# Substitutions in a minibinder against a Prevotella dentalis Arm DNA-binding domain-containing protein

Target sequence, possibly one domain of the full protein: MTSMQTQLFISAITCNFNLRRPKVDKPTNVYCVIYQNGKQHYFATGLKVMPEQWNKKKQIAMVSNTLTTLDNRNNNILNDKIKQLKGYYQEYIDYLCNNPDDTDKLYKFIYRDI

Starting design: SENLTEEEQEMFAYAVNLVLLYLKQAGRSKDELLGKKSISEMREYAKKVLLEAYGIDYDSMSLDEMDEAYDEIMDAANQ

Here is the predicted structure of the unmutated complex.
Amino acid sequence: MTSMQTQLFISAITCNFNLRRPKVDKPTNVYCVIYQNGKQHYFATGLKVMPEQWNKKKQIAMVSNTLTTLDNRNNNILNDKIKQLKGYYQEYIDYLCNNPDDTDKLYKFIYRDI
Amino acid sequence: SENLTEEEQEMFAYAVNLVLLYLKQAGRSKDELLGKKSISEMREYAKKVLLEAYGIDYDSMSLDEMDEAYDEIMDAANQ
């Protein structure tokens, strides 16, 4: 595979954060979803957010003085986890640039902290 | 398999977290799961561990049932 073909394959990999149940009126799990080689890979963050407190465009939980102290604390914890997982994802992408056939390492990079 | 449905992938996501929690609590390496050569091998290993650790029959669970079991196990672990 050429260097150009490698860059095209890697550039098609995406990372997004989605709610399990975006329309319920209770806290719902947040997934990290990585699309690679025509397949979606789901990673449970282990953290929940009220759907009404989720910023879909920025893919983060809201933090504001209109929320309870507990909600803001939980939402900050979730946002820190999102930032951490985005970092692990970027390290994986950087790894693939030099190891383009080694796509089975995805789970090791994402689950580093466990 | 490499062609998991969205619900199967969500089920697998919960399963991986629970297996990694159990391995950590048992002082065992996460490479027992993450060192498998394929997603299919990881799923089969996870099924064994879920049965051993939590009495969970993975193939008989719905996603809603797994979500509830996950919440209960994670809540207990955070004690």

The starting design was a helical minibinder of 79 residues. Its first helix lay across the target's Tyr31 and the strand around Tyr42. Binder helices 1 to 3 met the target's C-terminal region, from Tyr107 to Ile114, while acidic residues on helix 4 paired with the target's Arg20, Arg21 and Lys48. All structures and binding effects here were computed, not measured, and could be mistaken.

Each candidate was made from, and compared with, the best design so far, called the parent sequence. Substitutions always refer to the binder.

Candidate 1. Given Asp64→Gly, the binder was predicted to bind about as well as before. Asp64, on helix 4, had formed salt bridges with the target's Arg20 and Arg21, whereas glycine only grazed Arg20. Those bridges appeared dispensable, though the substitution was not kept.

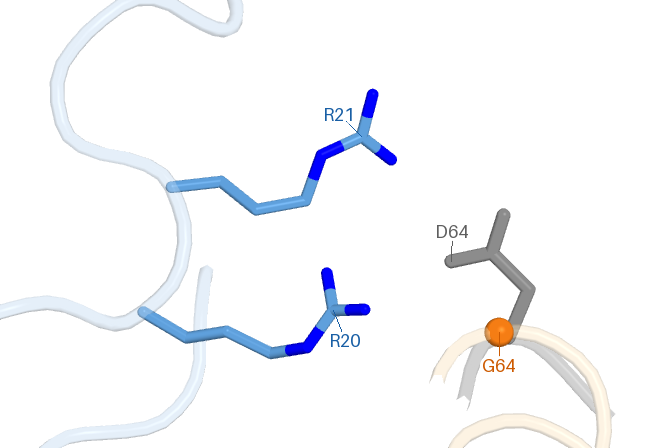
Asp64→Gly beside the target's Arg20 and Arg21, with the old side chain gray, the new one orange and target residues blue. The close-ups each come from a single predicted structure, whose polar contacts are dashed; the discussion ignores those that don't recur across predictions.

Candidate 2. In the Gln9→Ile + Leu51→Lys variant, the modelled interaction was strengthened. On helix 1, Gln9 had hydrogen-bonded to the backbone of target Gln40 and His41 and rested against Gln40 and Tyr42. Isoleucine kept only the Tyr42 contact, plausibly a good nonpolar match for the ring. Position 51, on helix 3, had no lasting target contact as either residue. Hydrogen bonds from binder Glu2 to target Lys39 and binder Tyr14 to target Tyr31 were lost. Neither substitution could be credited alone, and both entered the parent sequence.

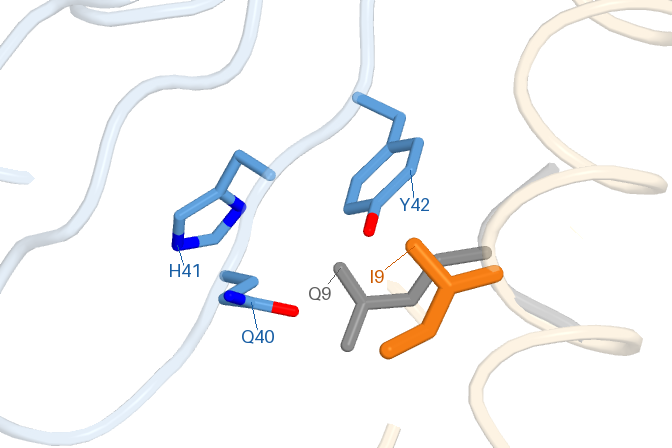
Gln9→Ile with the target's Gln40, His41 and Tyr42.

Candidate 3. The computed effect of Asp64→Pro on target engagement was a large reduction. No reliable binding pose emerged. Since glycine had been tolerated, proline's tendency to distort a helix was a likelier cause than the missing salt bridges.

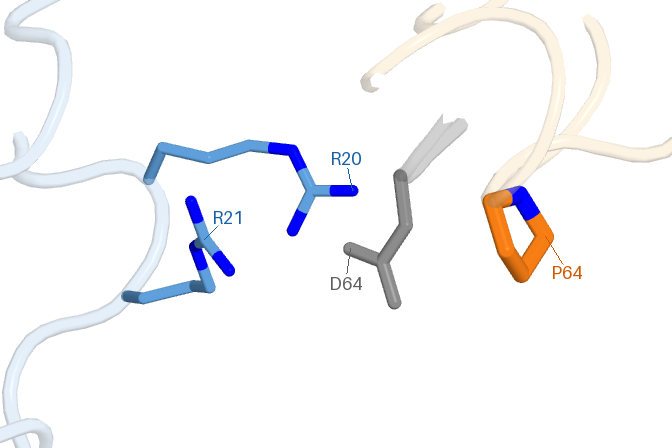
Asp64→Pro near the target's Arg20 and Arg21.

Candidate 4. With Lys30→Val, the binder was expected to bind much worse. From helix 2, Lys30 had hydrogen-bonded to the backbone of target Tyr111, Arg112 and Ile114. Valine, short and without a side-chain donor, merely brushed Ile114, which suggested that the lysine's amine had anchored the target's tail. Binder Glu6 also lost its packing against target Tyr42, and binder Glu10 its hydrogen bond to target Tyr31.

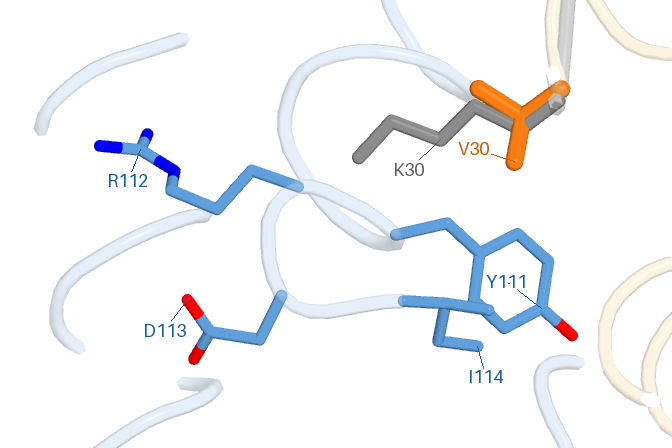
Lys30→Val with target residues Tyr111 to Ile114.

Candidate 5. In the Asp64→Ser variant, the predicted interaction was greatly weakened. Serine held no persistent contact, and the target's Arg20 gained a salt bridge with binder Glu10. The contacts did not explain the drop, since glycine had shed the same bridges harmlessly, albeit in an earlier parent sequence.

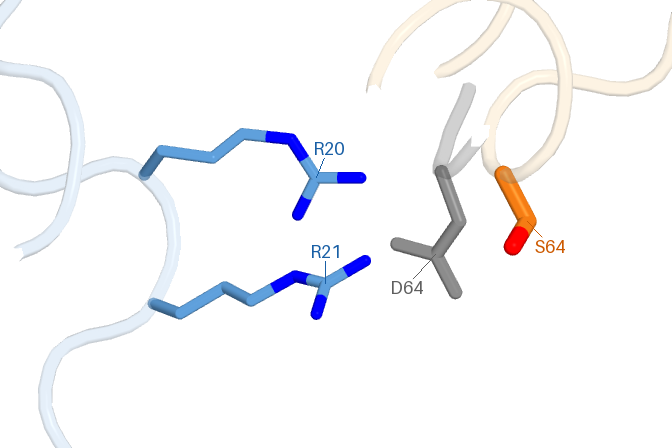
Asp64→Ser beside the target's Arg20 and Arg21.

Candidate 6. Under Glu6→Tyr + Leu20→Val, modelled engagement fell sharply. Both positions lay on helix 1. Glu6 had hydrogen-bonded to and packed against target Tyr42, while tyrosine made only glancing contact with Gln40 and Tyr42. Leu20 had reached target Tyr111 and Ile114, but the shorter valine reached only Ile114. Either loss could have been responsible.

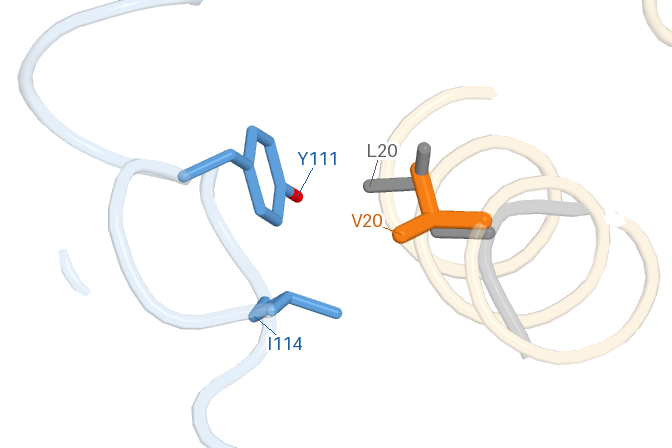
Leu20→Val with the target's Tyr111 and Ile114.

Candidate 7. Given Lys30→Glu, the binder was predicted to bind far worse. The backbone hydrogen bonds gave way to a faint contact with target Tyr111, and binder Leu34 no longer packed against that ring. A carboxylate cannot donate hydrogen bonds to backbone carbonyls, so this supported the inference drawn from valine.

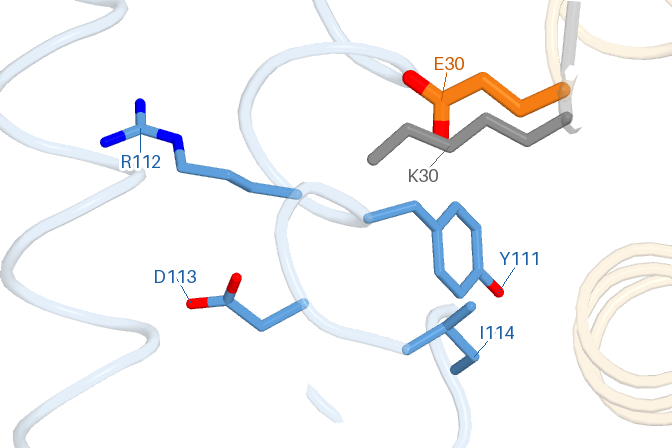
Lys30→Glu with target residues Tyr111 to Ile114.

Candidate 8. In the Leu63→Tyr variant, the computed interaction was much weaker. Leu63, on helix 4, had leaned on target Arg20. Tyrosine kept that contact and added hydrogen bonds to Arg20 and Tyr31. However, binder Glu10 lost its own bond to target Tyr31, and binder Glu6 its packing against target Tyr42. The larger ring may have disturbed the seating of helix 1.

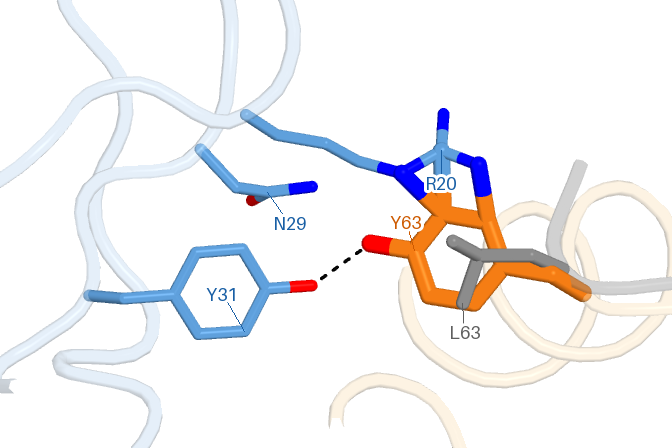
Leu63→Tyr among the target's Arg20, Asn29 and Tyr31.

Candidate 9. The predicted effect of Glu6→Asp + Lys30→Gln on engagement was a steep decline. No dependable pose was obtained. Aspartate shortened the side chain that had reached target Tyr42, and glutamine lacked the charge and length of the lysine that had held the target's tail. Their separate effects were unknown.

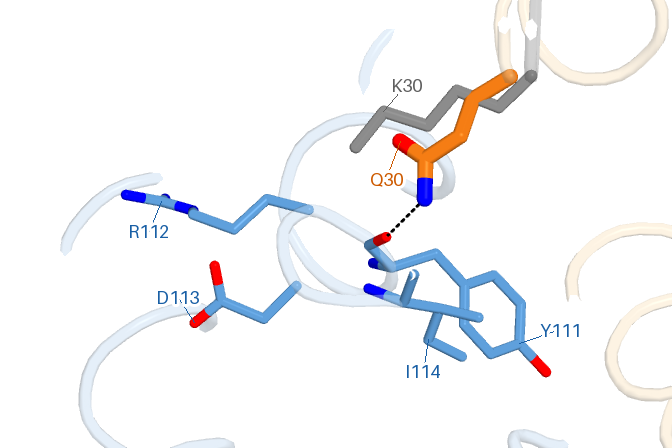
Lys30→Gln with target residues Tyr111 to Ile114.

Candidate 10. With Glu10→Gln, the binder was expected to bind better. This helix 1 position still packed against target Tyr31 and Tyr42, though its hydrogen bond to Tyr31 was gone. A neutral amide may have been cheaper than a carboxylate to bury against the rings. Binder Ala13 gained contact with target Tyr31, and binder Asp67 a salt bridge with target Arg21. Packing of binder Tyr14 against target Asn29, and binder Tyr70 against target Gly46, was lost. Gln10 joined the parent sequence.

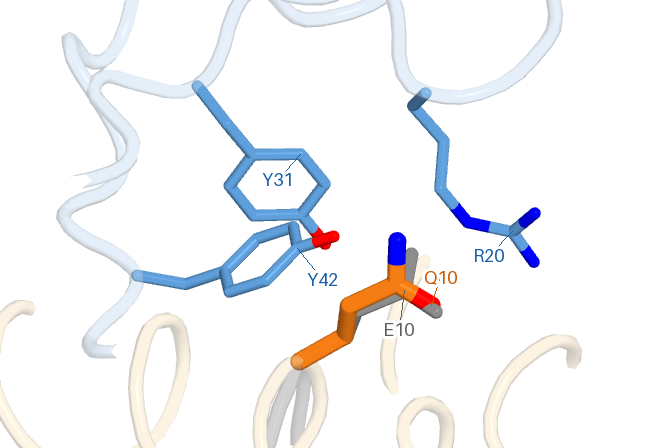
Glu10→Gln with the target's Arg20, Tyr31 and Tyr42.

Candidate 11. In the Asn17→Asp variant, the modelled interaction was roughly preserved. Asn17, on helix 1, had hydrogen-bonded to target Tyr111 and the backbone of Ala44, while aspartate simply lay against Ala44. Those bonds seemed to contribute little net binding. The parent sequence kept asparagine.

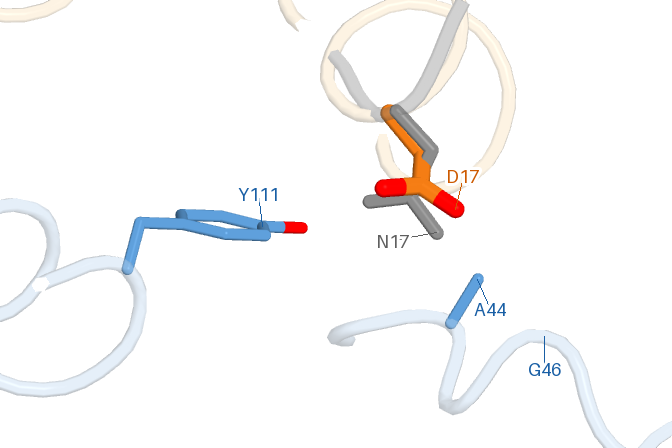
Asn17→Asp with the target's Ala44, Gly46 and Tyr111.

Candidate 12. Under Gln10→His, predicted engagement was greatly reduced. Histidine retained contact with target Tyr31 and Tyr42 and added Arg20, but binder Ala13 parted from target Phe43, and binder Tyr14 from target Ala44. The rigid ring perhaps fitted less well than a flexible side chain and shifted its neighbors.

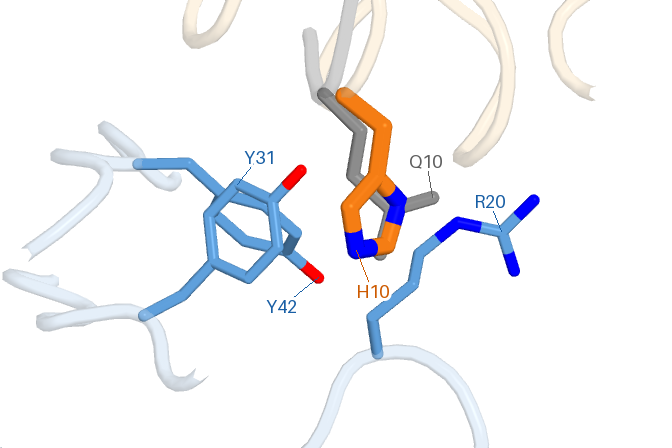
Gln10→His with the target's Arg20, Tyr31 and Tyr42.

Candidate 13. Given Ala13→Glu + Asp64→Glu, the binder was predicted to bind far worse. No trustworthy pose was found. Ala13, on helix 1, had nestled against target Tyr31, Tyr42 and Phe43, where a larger, charged group would probably fit poorly. The change at 64 kept its charge and looked milder, but could not be ruled out as a cause.

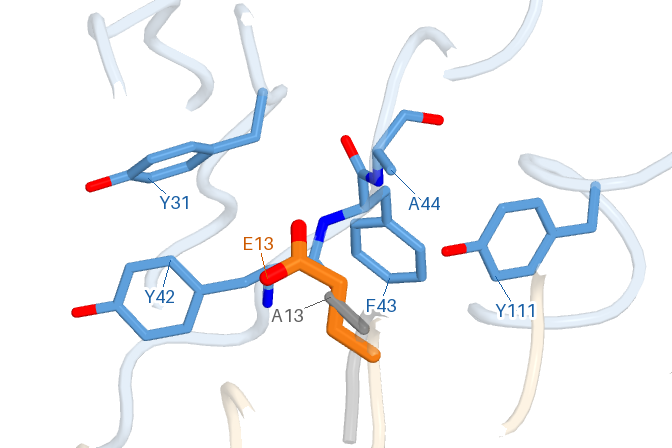
Ala13→Glu among the target's Tyr31, Tyr42, Phe43, Ala44 and Tyr111.

Candidate 14. In the Tyr14→Phe + Gly35→Trp variant, the computed interaction was essentially unchanged. On helix 1, phenylalanine gave up the hydrogen bond to target Asn29 but packed against Arg20, Asn29, Tyr31 and Ala44, and binder Asp67 now bonded to Asn29. On helix 2, tryptophan lay against target Lys108, which glycine had scarcely reached. The added contact brought no net gain, and neither substitution was kept.

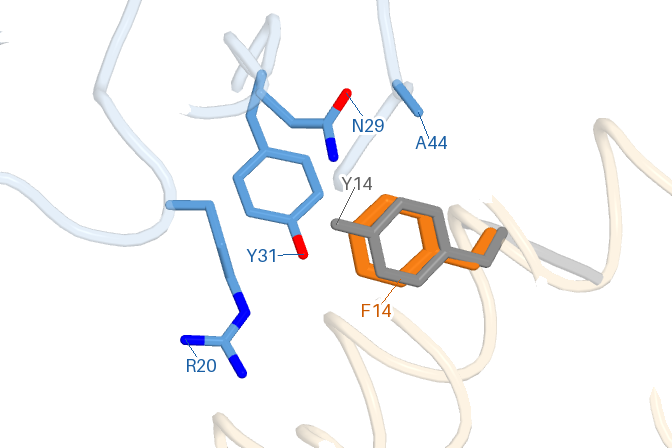
Tyr14→Phe with the target's Arg20, Asn29, Tyr31 and Ala44.

Candidate 15. The predicted effect of Asp67→Glu on engagement was an improvement. From helix 4, glutamate kept the salt bridges to target Arg20 and Arg21, and added packing against Arg20 and a hydrogen bond to Asn29. Its extra methylene probably gave the charge a better reach. Binder Tyr14 lost its bond to target Asn29, and binder Ala13 its contact with target Tyr31. Glu67 entered the parent sequence.

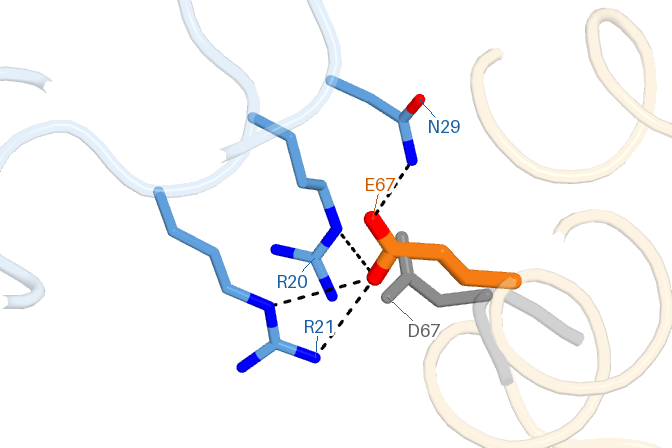
Asp67→Glu with the target's Arg20, Arg21 and Asn29.

Candidate 16. With Asp64→Tyr, the binder was expected to bind about the same. The ring lay against target Arg21 in place of the salt bridges, possibly because Glu67 already satisfied the arginines. Asp64 stayed.

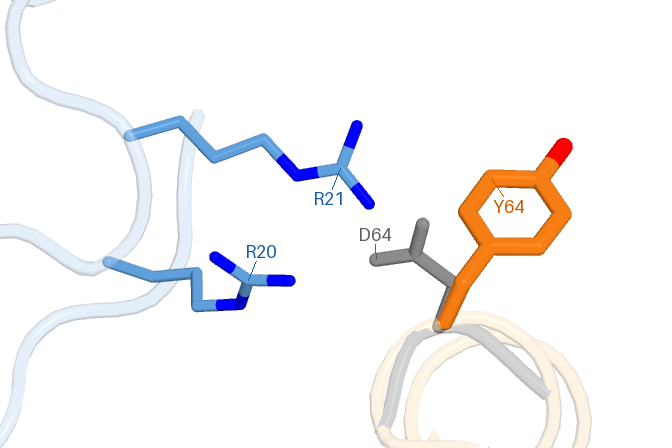
Asp64→Tyr beside the target's Arg20 and Arg21.

Candidate 17. In the Lys30→Ile + Leu34→Thr variant, the modelled interaction was greatly weakened. Isoleucine packed against target Ile114 but made none of lysine's backbone bonds. Also on helix 2, Leu34 had contacted target Lys108 and Tyr111, whereas threonine met Tyr107 and Lys108. Binder Tyr14 regained its bond to target Asn29. The result matched earlier losses of Lys30, though threonine may have contributed.

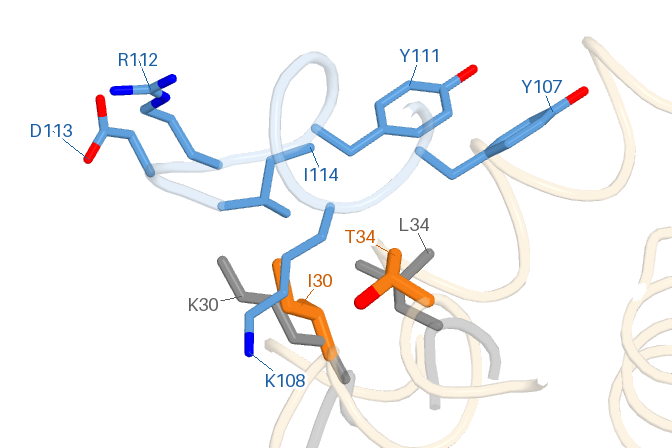
Lys30→Ile + Leu34→Thr with the target's Tyr107, Lys108 and Tyr111 to Ile114.

Candidate 18. Under Asp64→Ala, predicted engagement was comparable to that of the parent sequence. Alanine only skimmed target Arg20 and Arg21, again suggesting that the salt bridges from this position were optional. It was not kept.

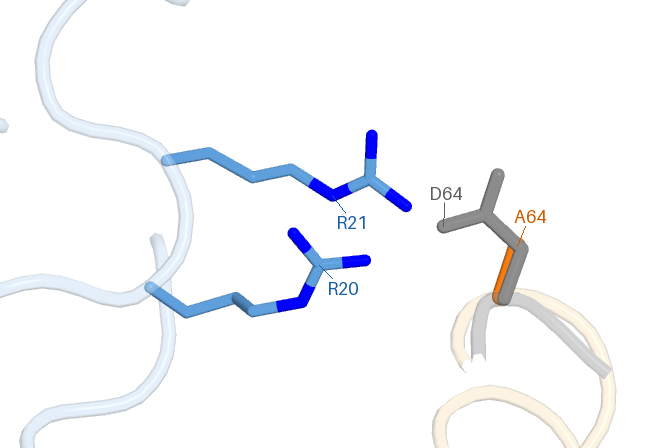
Asp64→Ala beside the target's Arg20 and Arg21.

Candidate 19. Given Asp31→Glu + Glu67→Lys, the binder was predicted to bind far worse. No credible pose resulted. Asp31, on helix 2, had hardly contacted target Lys108, while Glu67 had engaged Arg20, Arg21 and Asn29. Placing a positive charge by the arginines was the likelier cause, though it was not tested alone.

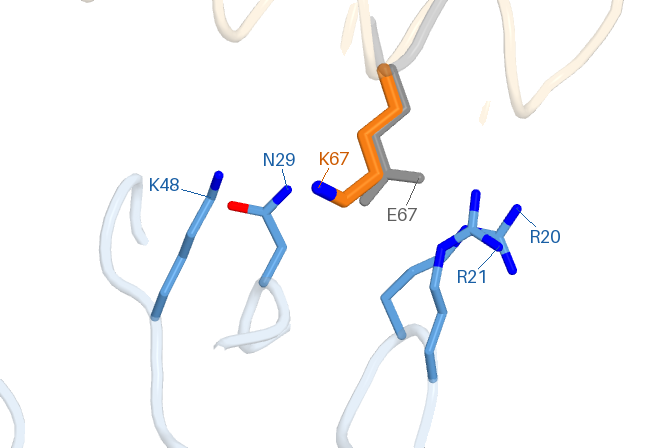
Glu67→Lys, laid onto the parent sequence's pose, with the target's Arg20, Arg21, Asn29 and Lys48.

The best design was candidate 15, carrying Gln9→Ile + Glu10→Gln + Leu51→Lys + Asp67→Glu. It was predicted to bind far better than the starting design, with a confidently modelled interface.

Final sequence: SENLTEEEIQMFAYAVNLVLLYLKQAGRSKDELLGKKSISEMREYAKKVLKEAYGIDYDSMSLDEMEEAYDEIMDAANQ

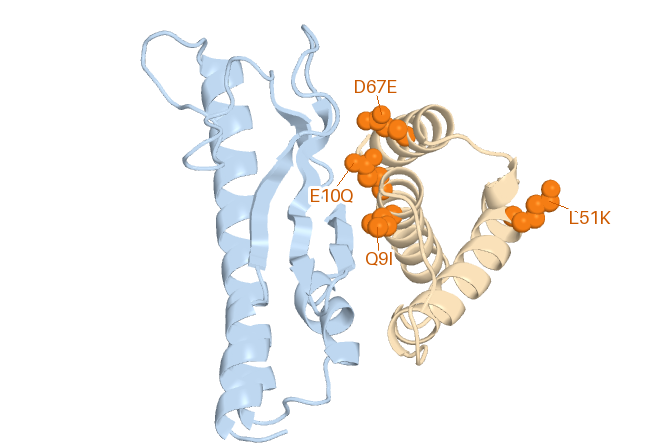
The final complex, with the target pale blue, the binder pale orange and side chains that differ from the start as orange spheres.

Against the target's Tyr31, Tyr42 and Phe43, the predictions favored a close-fitting helix 1, with neutral, flexible glutamine at binder position 10 in preference to glutamate or histidine. Nonpolar Ile9, small Ala13 and hydrogen-bonding Glu6 accompanied it, though each was varied only alongside another substitution. At the target's tail, they favored lysine at binder position 30, whose amine reached the backbone, with Leu20 and Leu34 covering target Tyr111. At the target's Arg20 and Arg21, they favored a long acidic side chain at binder position 67.

Binder position 64 tolerated glycine, alanine and tyrosine, and position 17 tolerated aspartate. The predictions argued against replacing Lys30, placing tyrosine at 63 or proline or serine at 64, and probably against a bulky, charged residue at 13 or a positive one at 67.